How does a small helical protein hold on to a surface where greasy side chains lie among charges and exposed backbone? It has to cover the first without stranding the rest away from water. The surface here belongs to restriction endonuclease subunit S from Flavobacteriales, possibly a single domain of it, and the binder is a 68-residue, three-helix miniprotein. All structures are computed, and every verdict on binding comes from a prediction about the interface, not a measurement.

Target: MSNRNVTIKKICKLNRETIRSNNQPDYINYLDTGNITRNKIDEIKNLINGIDKFPSRAQRKVQKNTIIYSTVRPEQEHFGIIENPIENLIVSTGFTTLDIIDETIDAKYLYYSITNKSITDYLNTIAANNVTSYPSLNPSDIGDLILQIPSNKIEQQKIAKVLSDLDAKIELNNSINDNLSKRN

Starting binder: SETRQEREENAALDAVVDEEMPGVSKAIRERGIRGIKRRARAARKLLAVLDSDDGSEDKIIKYGLQLM

Predicted complex (target, then binder):
């Protein structure tokens, strides 16, 4: 097993694309930072141009396997990976979006590599040092992250599969415990 | 013990961190390096268990949780 050292800004395009003011879509499906936690989406709002006011933050376009990471209060874990975006999905400018530009990098592996507890704690420390009232990140704080990853994409995929299966099991257990606690 | 390949990869990591993160305090940088190395080692152990055909679910869970 060989590893390589990568810097996020060298393998990803950050904040790739936004809605253009001269070409607004007829509708959007809007995801705000508070409506996703550890890849679990609570709500996406369907907004119709000309009927609903588009929030000023509703600007960032995503594509297949875009990773989204909230830049405010990293400890709240408002991040996810958009594996297959629905039509006209737009995310808040409160996210940094990451689109992989290096074909040797597996998207789900990269998602788990920057959303683990160690990275979350590190980014939370950085955010606290940037602002005294509300911890926040600049996109460059994410872009400057350094990882040591398997050079082989198949090995990345094997690890990502294990982590996604564990995530699913943890989420199922959390759902069961929530329902049990509501019974008294 | 650390293999020759691991030592070379870790030395390359130290050089990248020194080049790319000059404005971060030494203490934060050193903690970050230790975290990177620890997760890389857990990933190696996880892959070894997955490739060995006797992959214990307990070891898969153990090493997987270290990466989460």

Each mutant is built from and compared with the reference, the best design so far. Mutations are always in the binder.

What do L50M in helix 2 and L67V in helix 3 do together? Predicted binding is greatly reduced. M50 still meets target K158 and V162, and V67 still meets target L163. Other contacts shift, with binder I36 leaving target I146 and binder R39 leaving target I119. A poorer hydrophobic fit is possible, but the contacts do not explain so large a drop or show which mutation causes it.

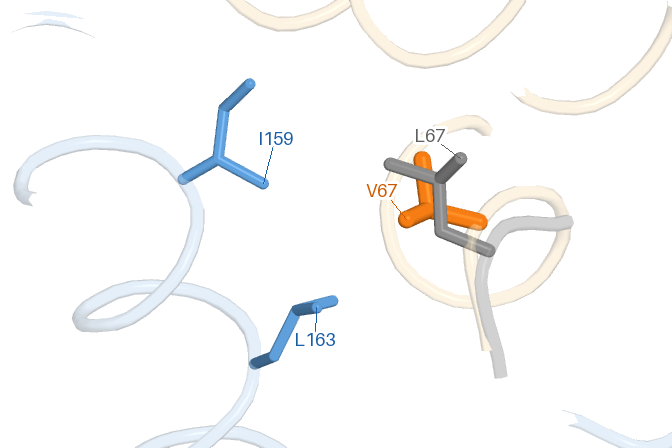
L67V near target I159 and L163, with the old side chain gray, the new one orange and target residues blue. In every panel, a dashed line is a polar contact in that particular model; the text counts only contacts that most of the models share.

How does V16R in helix 1 fare? Predicted binding is essentially unchanged. Valine touches only target I146. Arginine keeps that contact, reaches target V6, and hydrogen-bonds to T7 and the backbone of N5. It also brings a positive charge close to target K10, which may offset those gains. The mutation is not kept.

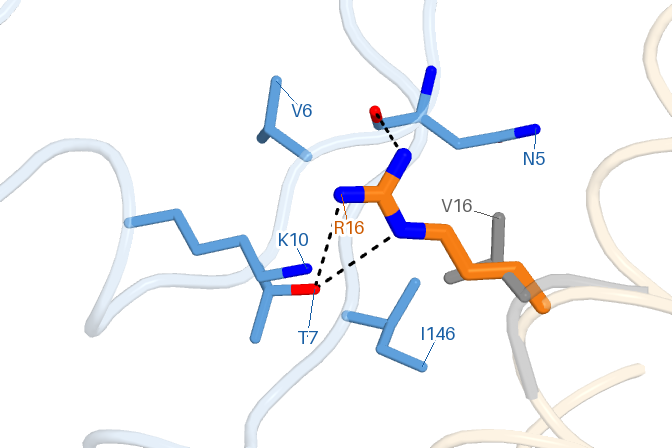
V16R with target N5, V6, T7, K10 and I146.

What about M21V, in the loop after helix 1, with A40H in helix 2? This mutant is a poorer predicted binder. V21 stays against target I146, while H40 keeps alanine's contact with target Q148 and adds a hydrogen bond to N3. Binder E9 trades its bond to the N3 backbone for one to the side chain and loses its bond to target N5, and binder R39 loses its bond to target S118. That rearrangement may be the cost, though neither mutation is tested alone.

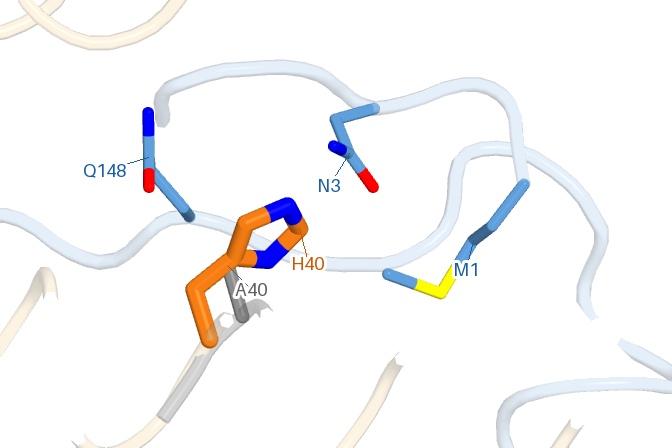
A40H with target M1, N3 and Q148.

What happens with L13V in helix 1 and I60Y in helix 3? The pair is predicted to weaken binding sharply, and the mutant cannot be placed reliably on the target. In the reference, L13 rests on target N5 and I60 on target V162. Valine is shorter and less suited to a helix, while tyrosine may be too bulky, so either could be responsible.

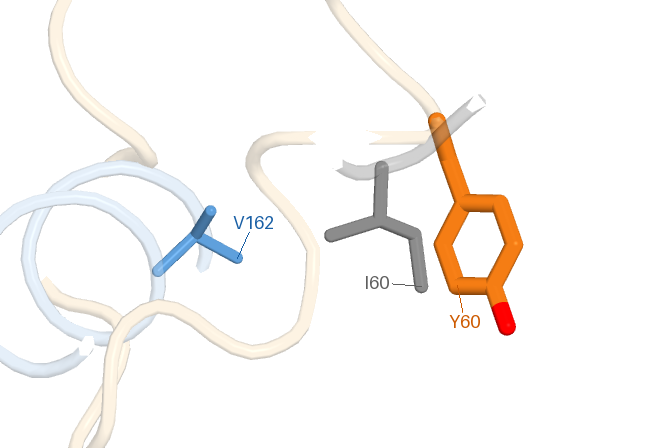
I60Y overlaid on the reference pose, near target V162.

What comes of A43M, in helix 2? Predicted binding stays about level. Alanine only grazes target M1 and I159, whereas methionine lies against Y109, P150 and I159. Meanwhile, binder E9 loses its backbone hydrogen bonds to target N5 and Q148. There is apparently room for a longer side chain, but this one brings no net gain and is dropped.

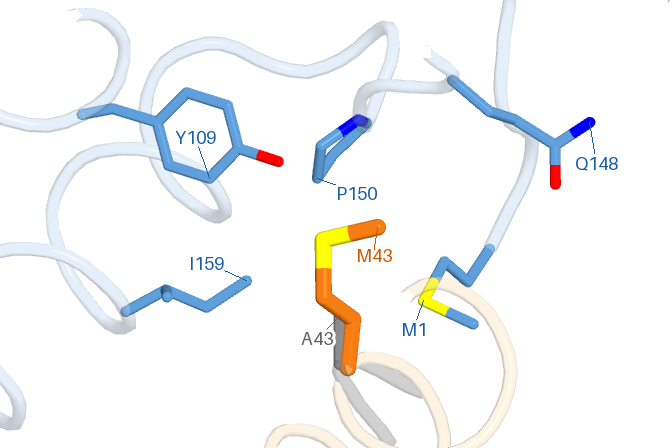
A43M with target Y109, P150 and I159.

And Q5R, near the start of helix 1? Predicted binding is again unchanged, so Q5 stays. Arginine keeps the contact with target S2 but gives up glutamine's hydrogen bond to the backbone of target M1. That bond, at the tip of the target chain, seems to be worth little.

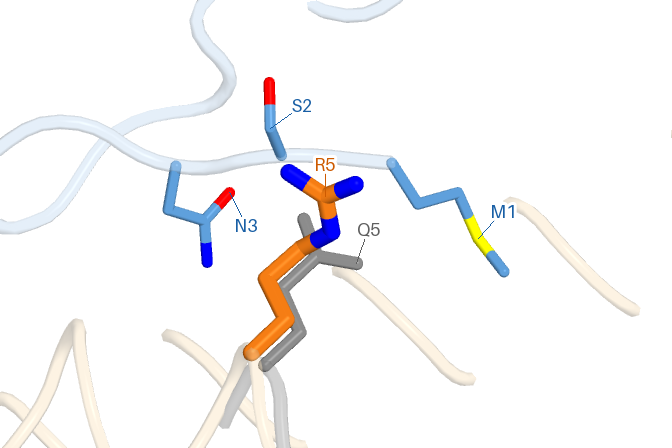
Q5R with target M1, S2 and N3.

What does G32L do in helix 2? Predicted binding is improved, and this mutant becomes the reference. Glycine makes no lasting contact, while leucine settles against target Y122. Covering an aromatic ring with a hydrophobic side chain is a likely source of the gain, and leucine also favors a helix more than glycine does.

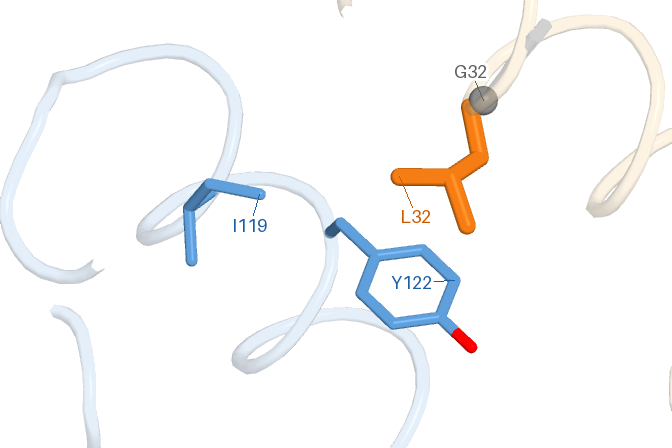
G32L with target I119 and Y122.

How does A43Q compare? It is a better predicted binder, and Q43 joins L32 in the reference. Where alanine hardly reaches the target, glutamine lies against Y109 and I159 and hydrogen-bonds to Y109. Methionine, tried before L32 was present, touches both without that bond, which suggests that the polar tip matters. The gain comes despite a lost salt bridge between binder E57 and target K169.

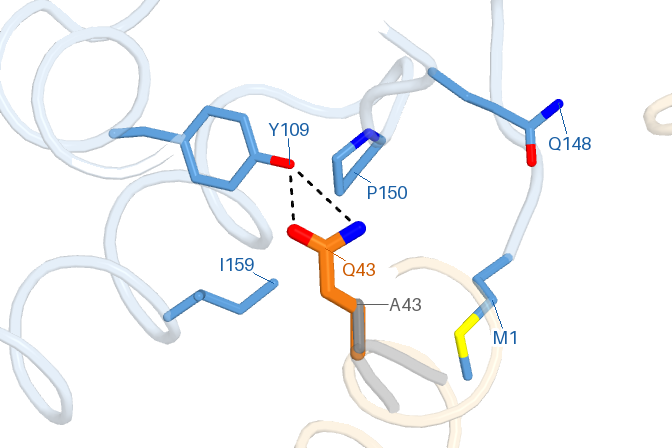
A43Q with target Y109, P150 and I159.

What follows from R44P and D51T, both in helix 2? Predicted binding falls steeply, and no dependable complex emerges. In the reference, R44 only brushes target M1 and N3, while D51 forms a salt bridge with target K158. Proline tends to break a helix and threonine cannot supply the charge, so both are plausible causes.

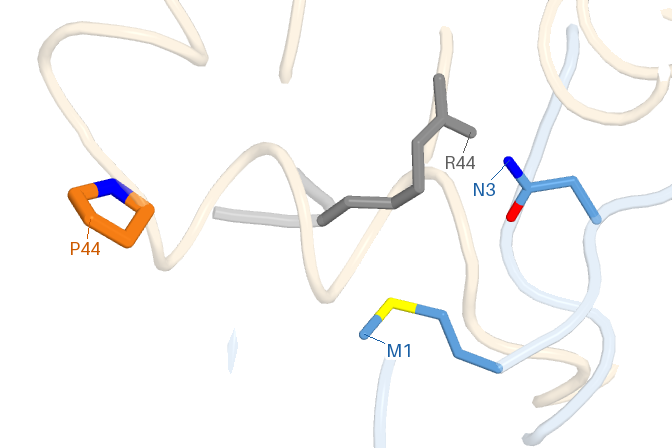
R44P overlaid on the reference pose, near target M1 and N3.

What is the effect of E20V in helix 1? It is expected neither to help nor to hurt, and is left out. Glutamate touches target I146, and valine adds T7 and D144, while neighboring binder M21 loses I146. The acid appears dispensable in this design.

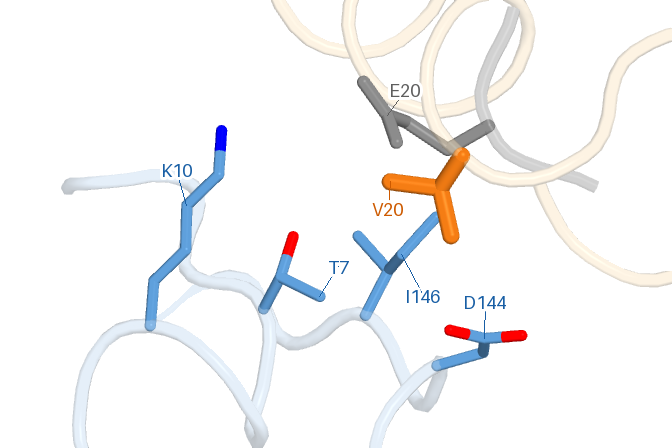
E20V with target T7, K10, D144 and I146.

What if L13F and L32Y put aromatic rings in helices 1 and 2? Predicted binding is about the same. F13 extends leucine's contact with target N5 to I146, L147 and Q148. Y32 keeps target Y122, adds I119 and L145, and hydrogen-bonds to the backbone of I146. The contacts do not explain why this broader coverage yields nothing, and both leucines remain.

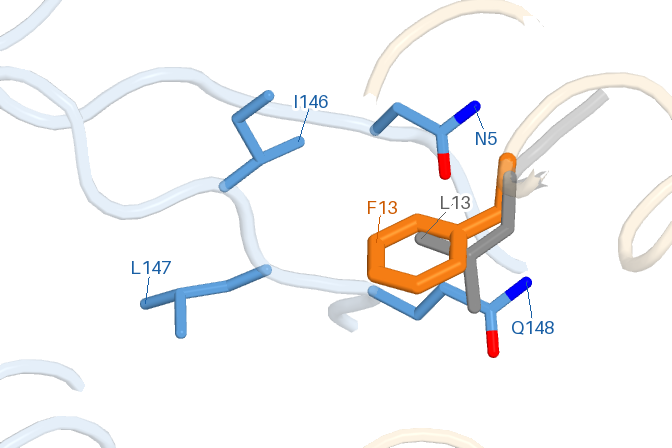
L13F with target N5, I146, L147 and Q148.

How do N10H in helix 1 and L67T in helix 3 turn out? They leave predicted binding unchanged and are not adopted. H10 loses asparagine's faint touch on target Q148, and T67 only skims target N116 and the L163 that leucine covered. A new hydrogen bond from binder R39 to target Y109 may compensate. Since a short side chain is tolerated at 67 here, size alone is a doubtful explanation for the L50M/L67V result.

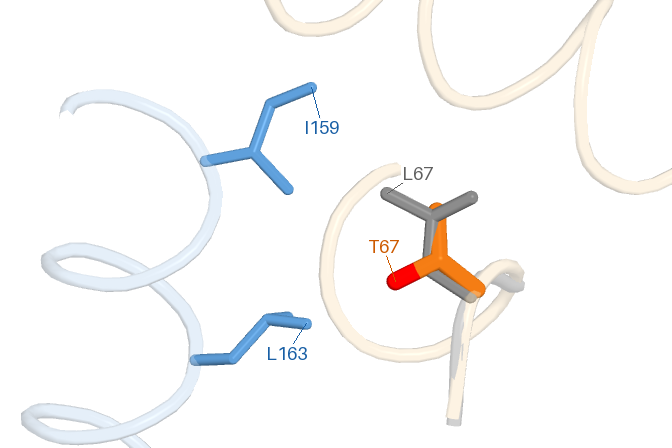
L67T with target I159 and L163.

What does G64Y bring to helix 3? Predicted binding holds steady, so G64 stays. Glycine scarcely meets target V162, L163 and L166, whereas tyrosine covers L163, L166 and I170 and hydrogen-bonds to D167. But binder I60 loses target V162, and binder I61 and M68 lose L166. The ring seems to replace its neighbors' contacts instead of adding to them.

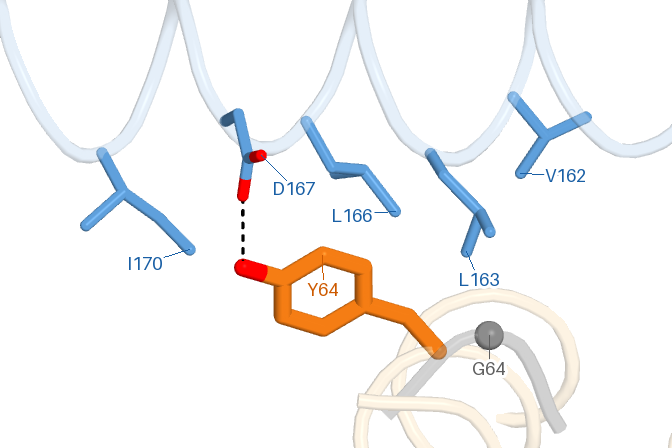
G64Y with target L163, L166, D167 and I170.

What about V16R combined with I28N in helix 2? The pair is predicted to strengthen binding, and both enter the reference. R16 again adds hydrogen bonds to target T7 and the N5 backbone to valine's I146 contact, still close to K10. At 28, isoleucine's contacts with target Y122 and T125 give way to asparagine's with I126. V16R alone is neutral in the starting design, but the background now differs and I28N is never tested alone, so the credit belongs to the pair.

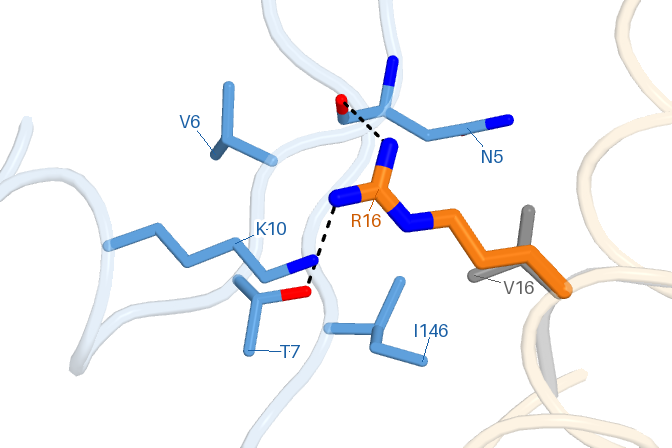
V16R with target N5, V6, T7, K10 and I146.

What does L46K do in helix 2? It is expected to hurt binding severely, leaving no trustworthy placement on the target. Leucine sits against target I159 and V162, and lysine would probably bury an unpaired charge on that hydrophobic patch. L46 is retained.

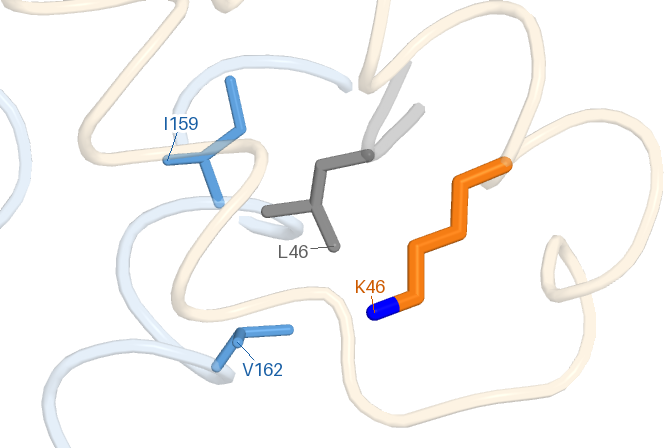
L46K overlaid on the reference pose, near target I159 and V162.

The best design overall carries V16R, I28N, L32 in place of glycine, and Q43 in place of alanine. It is a far better predicted binder than the start, and its interface is modelled with confidence.

Final binder: SETRQEREENAALDARVDEEMPGVSKANRERLIRGIKRRARAQRKLLAVLDSDDGSEDKIIKYGLQLM

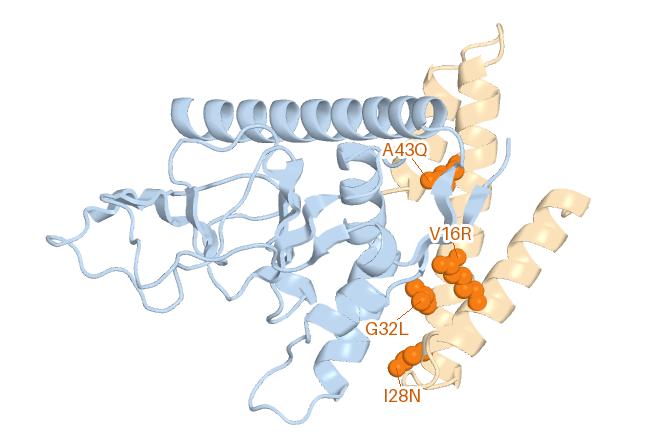
The final complex, with the target pale blue, the binder pale orange and side chains that differ from the start as orange spheres.

So what does this target want from a binder? The predictions favor hydrophobic cover for the target helix bearing I159, V162, L163 and L166, supplied by binder L46, L47, L50, I60, I61, L67 and M68, with D51 and E57 pairing with target K158 and K169 alongside. Helix 1 holds the target's strands, with V17 against I146 and hydrogen bonds from E9, R16 and E20.

The clearest predicted gains come from small residues that leave target tyrosines uncovered: leucine at 32 against Y122, and glutamine at 43 bonding to Y109. R16 and N28 are favored together.

The predictions argue most directly against a positive charge at 46. They also disfavor the pairs L50M/L67V, L13V/I60Y, R44P/D51T and, less strongly, M21V/A40H. Extra bulk, as in G64Y or L13F/L32Y, brings no predicted benefit, so a new contact is best judged together with what its neighbors lose.